# Antibody side chains at the interface with SdhE

A helical tryptophan, flanked by arginines, marked the binding site examined on the FAD assembly factor SdhE from Stenotrophomonas. The binder was an antibody Fv.

Target sequence: MDEATELKRIRWRSRRGMRELDRLFDRYLDHAWATAPTAERAVFLRMLDCEDDKLWRWSMGYEECPDVELVALLRKIAAMPA

Starting Fv: VH: QVQLQESGPGLVKPSETLSLTCTVSGGSISDDSYYWGWIRQPPGKGLEWIGSIYYSEDTDYNPSLKSRVTISVDTSKNQFSLKMNSMTAADTAVYYCARLILRRDPKSPGVVLLYVDYWGQGTLVTVSS VL: QSALTQPPSVSGAPGQRVAISCTGSSANIGEDNGAHWYQQLPRTAPKLLIYGSNKRASGVPDRFSGSQSGTSASLVITGLQPEDEADYFCQSTDFIDDAVVFGTGTKVTVL

Structure prediction before any mutation:
Amino acid sequence: MDEATELKRIRWRSRRGMRELDRLFDRYLDHAWATAPTAERAVFLRMLDCEDDKLWRWSMGYEECPDVELVALLRKIAAMPA
Amino acid sequence: QVQLQESGPGLVKPSETLSLTCTVSGGSISDDSYYWGWIRQPPGKGLEWIGSIYYSEDTDYNPSLKSRVTISVDTSKNQFSLKMNSMTAADTAVYYCARLILRRDPKSPGVVLLYVDYWGQGTLVTVSS
Amino acid sequence: QSALTQPPSVSGAPGQRVAISCTGSSANIGEDNGAHWYQQLPRTAPKLLIYGSNKRASGVPDRFSGSQSGTSASLVITGLQPEDEADYFCQSTDFIDDAVVFGTGTKVTVL
């Protein structure tokens, strides 16, 4: 699968039907994915496999996330332009 | 229980614009769990998705129709609408409005399931001179 | 946008088993986007029958079942009844086209 097609696949899989999460994932894919290291891309793909409720609670700080790599990525995404 | 009702003209002249409205009752169009879509069926033929709108901002359109289709939302009236330009005889069909739901399988949270859980009754649109 | 492929028709006697295939691609059914099924009785709107490949919608009898393997899905009706005579459409989503895609439709005839 070429890189353009893989990005389409990942963008489709990032749909949550929850506006706030959809916008967070679009930010990363728009601004960071193309130049991201392989290790960071792997963290993002792992983030997509998390439950939406958990992701939202972690991103808002309502619950402490035990995965330090996910926390770091969530903070990076939050600092990106809308 | 949510209900969807199509309204608009049943007859459109060739080259003119079709304008249809779907009124949603028993639920809110602002509910961010749902997509709102249009699907058509030529007489005796299959179903063709035209497009969907999420809340009031994001739209997805059938690539073959995208150049002449606009879907919009009026949250104050709890309605969404279809405009389709440059109608031809090939566009004669029953037009359905639809509520689509996005679900994630608990066993495979990365998987996106997007399907129609409620259909409108359908309205026949005939394109004729 | 490519349609999912279904046989044009299948038939069976009351009480028998019929199966309807739905063939897609790696961009839709093969991506595990699910196969969903709708029943359309004559002159009516379609109605959700199966979602997520194998889950029955509310009120759907357990003689309707669905499955998915690879790029294909199947709807099975056991104990075929006269009221099952209808058109059946499968549906998935396609990540290449950002699209909802329907199958070509299958008419079930009860003999």
């Amino acid at each position: 699968m070429d890189e353009a097609t893989e990005l389409k696949r990942i963008r489709w899989r990032s749909r949550r039907g929850m506006r706030e999460l959809d916008r967070l994932f679009d930010r990363y894919l728009d601004h960071a994915w193309a130049t991201a290291p392989t290790a960071e891309r792997a963290v993002f793909l792992r983030m997509l496999d998390c439950e939406d409720d958990k992701l939202w609670r972690w991103s808002m700080g309502y619950e402490e996330c035990p995965d330090v790599e996910l926390v770091a990525l969530l903070r990076k995404i939050a600092a990106m332009p809308a | 229980q949510v209900q969807l009702q199509e309204s608009g003209p049943g007859l459109v002249k060739p080259s003119e614009t079709l304008s249809l409205t779907c009124t949603v009752s028993g639920g809110s169009i602002s509910d961010d769990s749902y997509y709102w879509g249009w699907i058509r069926q030529p007489p005796g033929k299959g179903l063709e998705w035209i497009g969907s709108i999420y809340y009031s901002e994001d739209t997805d359109y059938n690539p073959s129709l995208k150049s002449r289709v606009t879907i919009s939302v009026d949250t104050s009236k709890n309605q969404f609408s279809l405009k389709m330009n440059s109608m031809t005889a090939a566009d004669t069909a029953v037009y359905y409005c639809a509520r689509l739901i996005l679900r994630r399988d608990p066993k495979s949270p990365g998987v996106v399931l997007l399907y129609v859980d409620y259909w409108g009754q359908g309205t026949l649109v005939t394109v004729s001179s | 946008q490519s349609a999912l492929t279904q046989p044009p028709s299948v038939s069976g006697a009351p009480g028998q088993r019929v199966a309807i295939s739905c063939t897609g691609s790696s961009a839709n059914i093969g991506e595990d986007n699910g196969a969903h099924w709708y029943q359309q009785l004559p002159r009516t709107a379609p109605k959700l029958l199966i979602y997520g490949s194998n889950k029955r919608a509310s009120g759907v009898p357990d003689r309707f079942s669905g499955s998915q393997s690879g790029t294909s899905a199947s709807l099975v009706i056991t104990g075929l009844q006269p009221e099952d005579e209808a058109d059946y459409f499968c549906q998935s989503t396609d990540f290449i086209d950002d699209a909802v895609v329907f199958g070509t439709g299958t008419k079930v005839t009860v003999l």

All structures and binding outcomes here came from computation, and none from experiment. Antibody residues carry the prefix H: (heavy) or L: (light) and are numbered sequentially along each chain; unprefixed residues belong to SdhE. Each mutant was made from, and compared with, the best design so far, called the incumbent.

## The light chain along the Trp12 helix

The first swap was L:Glu31 to Met, replacing a CDR-L1 residue that formed a salt bridge with Arg9. The mutant's predicted affinity sank far below the incumbent's, and no reliable binding pose emerged. An acid may suit this basic helix better than a hydrophobic side chain, but without a pose the cause remained uncertain.

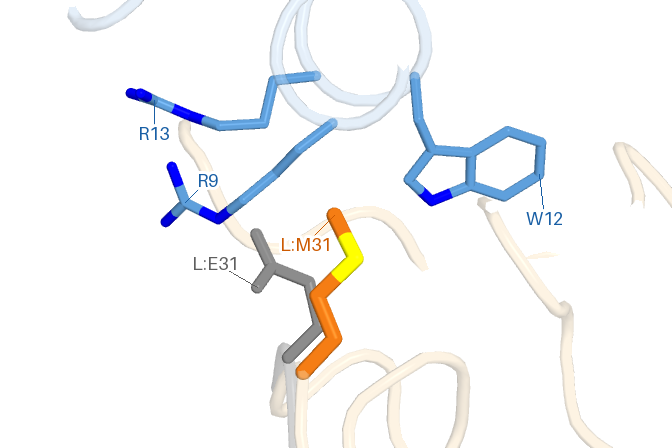
L:Glu31 (gray) to Met (orange), with target residues Arg9, Trp12 and Arg13 in blue. Here and below, any dashes link polar atoms that lie close in one sampled model; the text counts only contacts that most of the models share.

In CDR-L3, L:Thr93 to Phe was paired with L:Phe95 to Leu. The threonine had rested against Trp12, and the phenylalanine against Lys8, Arg9 and Trp12. Due to these swaps, the modelled interaction was undermined. Both new residues touched Trp12, but L:Leu95 missed Lys8, and CDR-H2 lost contacts with Arg19. Neither swap could be blamed alone.

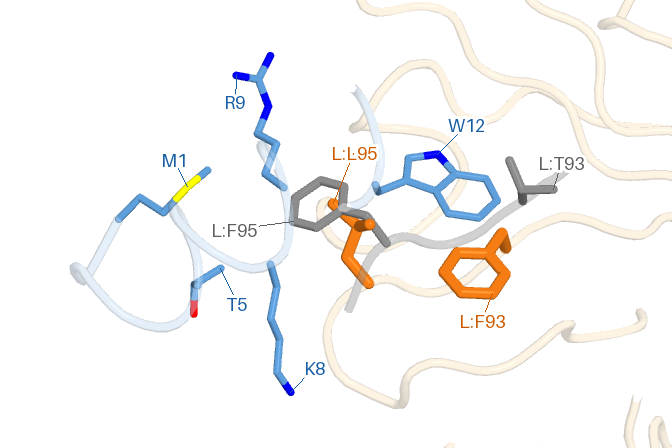
L:Thr93 to Phe and L:Phe95 to Leu, beside Lys8, Arg9 and Trp12.

L:Phe95 to Met exchanged the ring lying across Lys8, Arg9 and Trp12 for a flexible chain. The effect on predicted binding was strongly detrimental. Methionine lost Lys8, and H:Glu57 lost its salt bridges to Arg19 and Arg23, although L:Asn33 gained contact with Trp12. A broad, rigid ring probably covered this helix better.

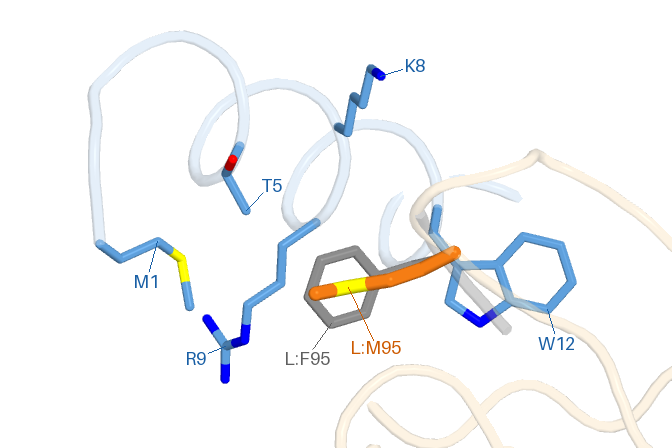
L:Phe95 to Met, beside Lys8, Arg9 and Trp12.

## Contacts from Thr5 to Glu20

H:Asp32 to Leu removed a CDR-H1 acid that sat near the likewise negative Glu20. Predicted affinity stayed about level with the incumbent's, and the swap was not kept. Leucine only grazed Gly17, while the hydrogen bond from H:Tyr54 to Arg19 and the salt bridge from L:Glu31 to Arg9 disappeared. These losses may have offset any relief from repulsion.

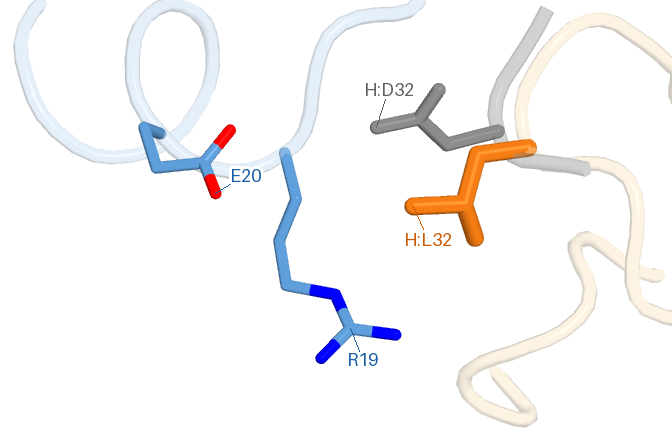
H:Asp32 to Leu, near Arg19 and Glu20.

L:Phe95 to Asn put a small amide where the ring had met Lys8, Arg9 and Trp12. Due to this swap, the computed interaction was severely undermined, and the Fv could not be placed with confidence. As with methionine, the loss of a large aromatic surface was a plausible cause.

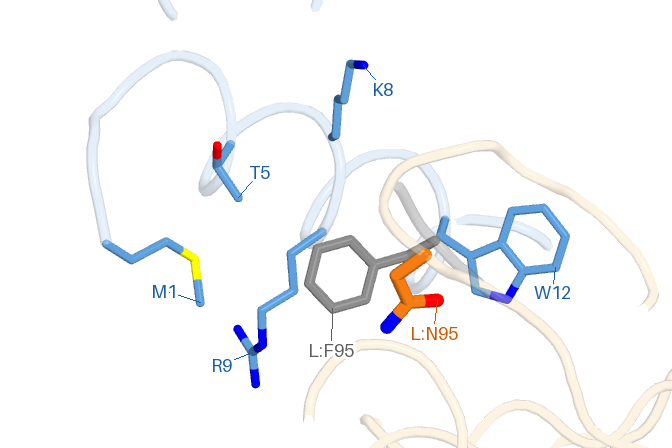
L:Phe95 to Asn, laid onto the incumbent's pose beside Lys8, Arg9 and Trp12.

L:Ile96 to Val shortened a CDR-L3 residue that touched Thr5 and hydrogen-bonded to Lys8 through its backbone. The effect on predicted binding was neutral, and the incumbent stood. The backbone bond survived and H:Tyr35 gained a bond to Arg15, while the Thr5 contact and the L:Glu31 salt bridge lapsed. Packing against Thr5 seemed to matter little here.

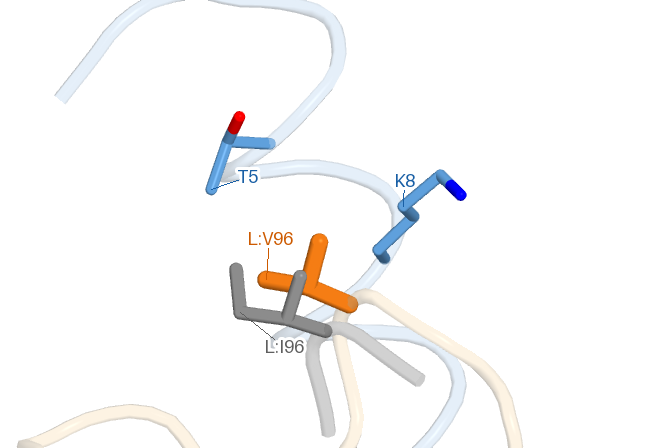
L:Ile96 to Val, with Thr5 and Lys8.

H:Asp32 to Pro, near Glu20, was combined with H:Val112 to Leu in CDR-H3, where valine had contacted Trp12 and Arg13. The mutant's expected affinity fell below the incumbent's. Proline scarcely reached Gly17, leucine kept only Trp12, and H:Glu57 lost its salt bridges. Either a stiffened loop or a poorly fitting leucine could have been responsible.

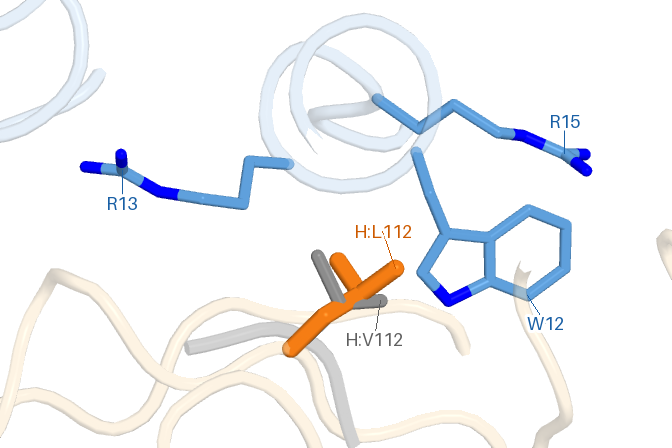
H:Val112 to Leu, with Trp12, Arg13 and Arg15.

H:Asp60 to Glu lengthened the CDR-H2 acid that paired with Arg15. The modelled interaction was essentially undisturbed, and aspartate was retained. Glutamate made the same salt bridge, suggesting that the flexible arginine accommodated either length.

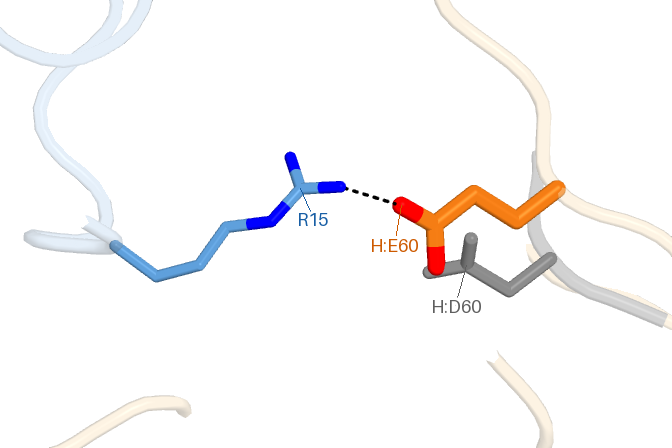
H:Asp60 to Glu, with Arg15.

H:Gly110 to Thr added a side chain where the CDR-H3 backbone had hydrogen-bonded to Arg13. The computed effect on binding was neutral, so glycine stayed. Threonine traded that bond for packing against Arg13, perhaps an even exchange. The L:Glu31 salt bridge again vanished without evident cost, so its loss alone was unlikely to explain the L:Met31 result.

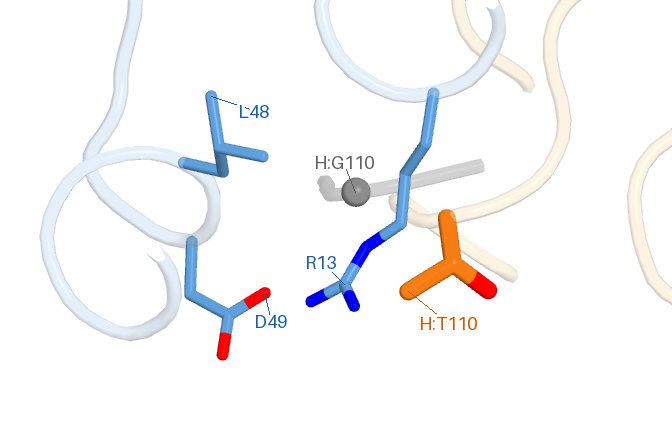
H:Gly110 to Thr, with Arg13, Leu48 and Asp49.

## Around the Arg15 to Met18 loop

H:Leu102 to Phe in CDR-H3 accompanied L:Asp98 to Tyr in CDR-L3. The leucine had lain along Arg15, Arg16 and Gly17, while the aspartate had just brushed Arg15. Predicted affinity dropped below the incumbent's. Tyrosine reached Lys8 and Trp12, but phenylalanine kept only Arg15, and H:Tyr54 lost Arg19. The ring may have fitted the loop poorly, though removing an acid near Arg15 could also have contributed.

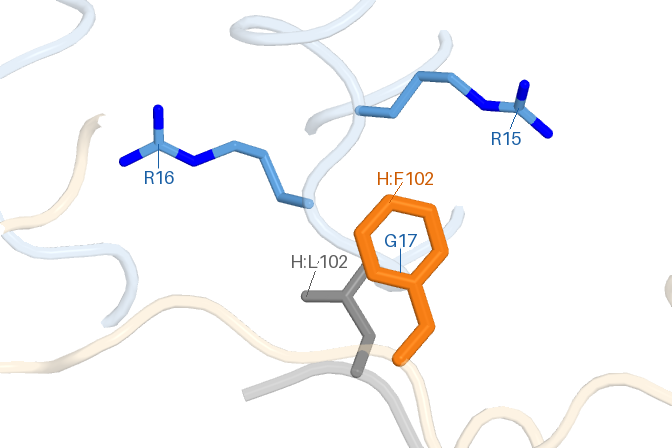
H:Leu102 to Phe, with Arg15, Arg16 and Gly17.

H:Tyr54 to Arg replaced a CDR-H2 residue that leaned on Arg19 and hydrogen-bonded to the backbones of Gly17 and Arg19. Due to this swap, the predicted interaction was reinforced, and the mutant became the incumbent. Arginine bonded to the Arg16 backbone and formed a salt bridge with Asp22, while neighboring H:Tyr55 gained bonds to Arg19 and Asp22. Reaching an acid within this largely basic site probably outweighed the lost bridge between H:Glu57 and Arg23.

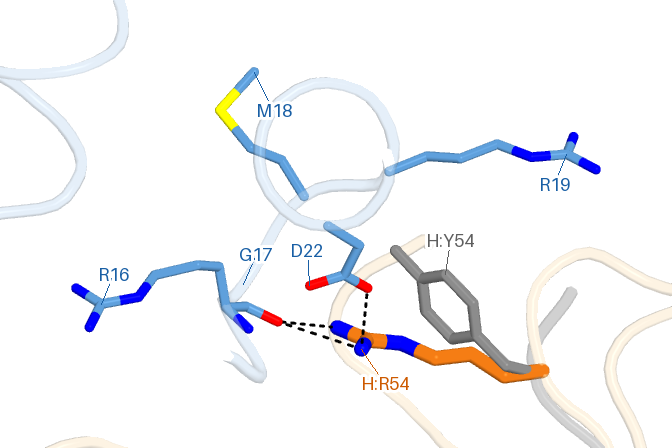
H:Tyr54 to Arg, with Arg16, Gly17, Arg19 and Asp22.

H:Tyr35 to His altered a CDR-H1 residue then hydrogen-bonded to Arg15. The effect on modelled binding was neutral, and tyrosine remained. Histidine made no lasting target contact, while H:Tyr55 gained a bond to the Arg16 backbone. The bond to Arg15 appeared dispensable.

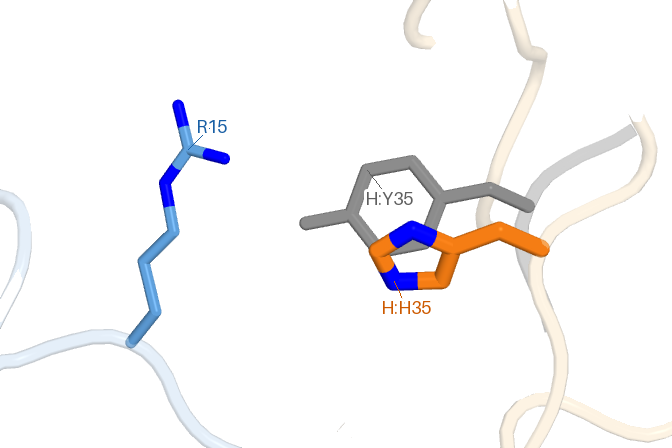
H:Tyr35 to His, with Arg15.

## CDR-H3 and the Leu48 to Asp52 segment

H:Ser33 to His in CDR-H1 came with H:Arg104 to Gln in CDR-H3. Serine had hardly met Gly17; arginine had bonded to the Leu48 backbone and pressed against the similarly charged Arg16. Predicted affinity rose above the incumbent's, and both swaps were carried forward. Histidine settled against Gly17. Glutamine bonded to the Cys50 and Asp52 backbones and the Asp52 side chain, and it touched Glu51. Exchanging repulsion for hydrogen bonds plausibly helped, but neither swap was tested alone.

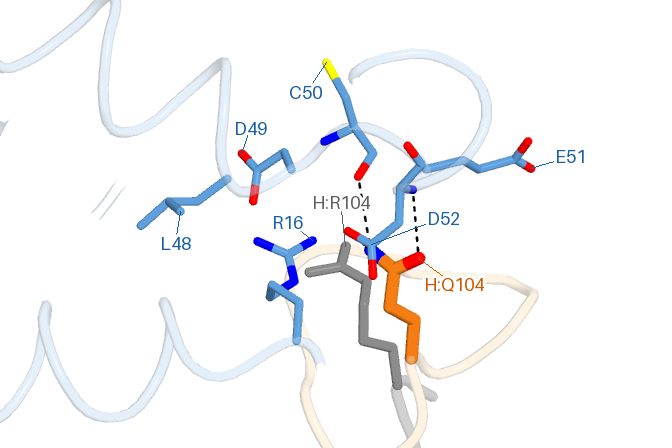
H:Arg104 to Gln, with Arg16, Leu48, Cys50, Glu51 and Asp52.

H:Leu102 to Ile and H:Pro109 to Arg followed, both in CDR-H3. Leucine had contacted Arg15 and Arg16, and proline Glu51. Due to the pair, the computed interaction was greatly weakened. Isoleucine kept leucine's partners, whereas arginine lay against Asp49; H:Gln104 lost its packing against Asp52, and H:Gly110 its bond to Arg13. Proline may have held the loop in shape, although a cost from isoleucine could not be excluded.

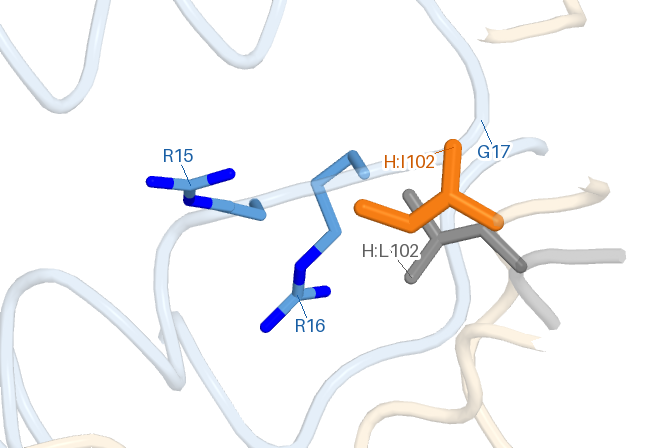
H:Leu102 to Ile, with Arg15, Arg16 and Gly17.

H:Gly110 to His again changed the residue whose backbone bonded to Arg13. The effect on predicted binding was detrimental. Histidine instead packed against and hydrogen-bonded to Asp49. Because threonine had been tolerated while still touching Arg13, leaving that arginine altogether may have been the cost.

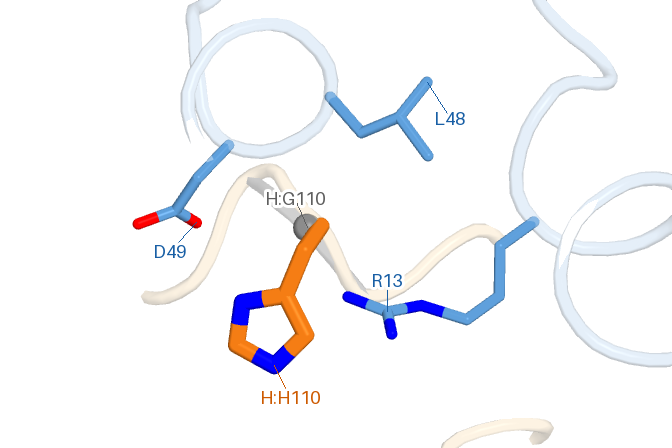
H:Gly110 to His, with Arg13, Leu48 and Asp49.

## The surroundings of Trp12 and Arg19

H:Ser56 to Thr in CDR-H2 was joined by L:Thr93 to Phe. The serine had skimmed Arg19, and the light-chain threonine had touched Trp12. Expected affinity climbed above the incumbent's, and this mutant took its place. H:Thr56 stayed marginal and L:Phe93 lay against Trp12. Elsewhere, H:Ser30 and H:Asp32 engaged Arg19, while H:Arg54 lost its bridge to Asp22. Aromatic packing may have helped, though the swaps were not separated. L:Phe93 had earlier fared worse alongside L:Leu95, consistent with a need for L:Phe95.

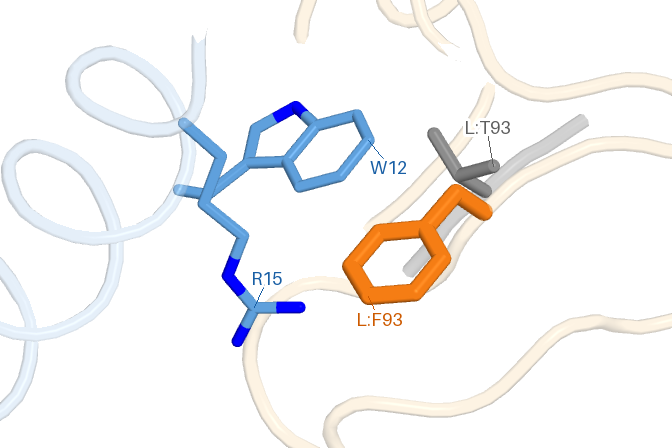
L:Thr93 to Phe, with Trp12 and Arg15.

H:Asp32 to Tyr and H:Tyr35 to Ile both altered CDR-H1. The aspartate now touched Met18 and held Arg19 through packing, a hydrogen bond and a salt bridge, while H:Tyr35 only grazed Arg15. Due to these swaps, the modelled interaction was undermined. The pose shifted: H:Tyr32 kept only Met18, H:Ile35 had no stable partner, and H:Ser30 and H:His33 let go of Arg19 and Gly17, respectively. H:Arg54 regained Asp22, but that probably could not offset the disrupted CDR-H1 contacts.

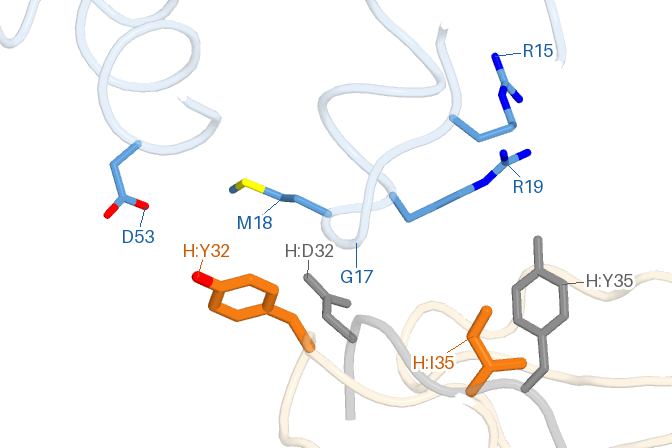
H:Asp32 to Tyr and H:Tyr35 to Ile, with Arg15, Gly17, Met18 and Arg19.

## The interface as a whole

The best design carried H:Ser33 to His, H:Tyr54 to Arg, H:Ser56 to Thr, H:Arg104 to Gln and L:Thr93 to Phe. Its predicted binding was far better than the starting Fv's, and its interface was modelled with confidence.

Final Fv: VH: QVQLQESGPGLVKPSETLSLTCTVSGGSISDDHYYWGWIRQPPGKGLEWIGSIRYTEDTDYNPSLKSRVTISVDTSKNQFSLKMNSMTAADTAVYYCARLILRQDPKSPGVVLLYVDYWGQGTLVTVSS VL: QSALTQPPSVSGAPGQRVAISCTGSSANIGEDNGAHWYQQLPRTAPKLLIYGSNKRASGVPDRFSGSQSGTSASLVITGLQPEDEADYFCQSFDFIDDAVVFGTGTKVTVL

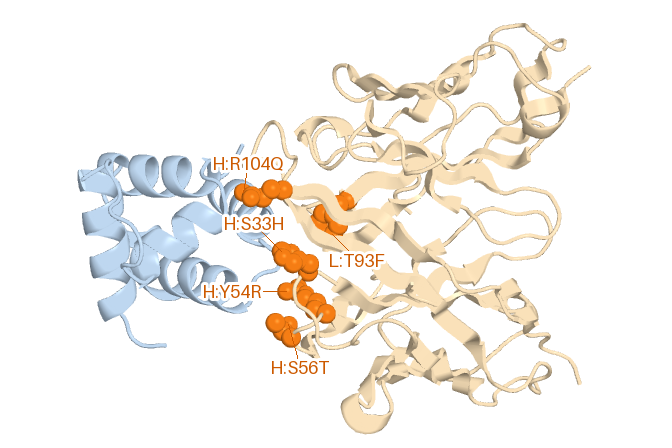
The final complex, with SdhE in pale blue, the Fv in pale orange and the changed side chains as orange spheres.

The predictions favored a hydrophobic enclosure for Trp12, built from L:Phe93, L:Phe95, H:Leu102 and H:Val112. The clearest preferences were for the aromatic ring of L:Phe95 and for glutamate over methionine at L:31, facing Arg9. Other acids met the target's arginines: H:Asp32 at Arg19 and L:Asp98 at Arg15.

In the heavy chain, the models favored neutral, hydrogen-bonding H:Gln104 between Arg16 and Asp52, together with H:His33 against Gly17. Arginine was preferred to tyrosine at H:54, although its salt bridge did not persist and H:Tyr55 ultimately held Asp22. Conservative swaps at H:60 and L:96 were tolerated, as was threonine at H:110.

The predictions argued against methionine or asparagine at L:95 and histidine at H:110. Replacing H:Leu102, H:Pro109 or H:Val112 also looked unfavorable, though less certainly, because those swaps were only tested in pairs.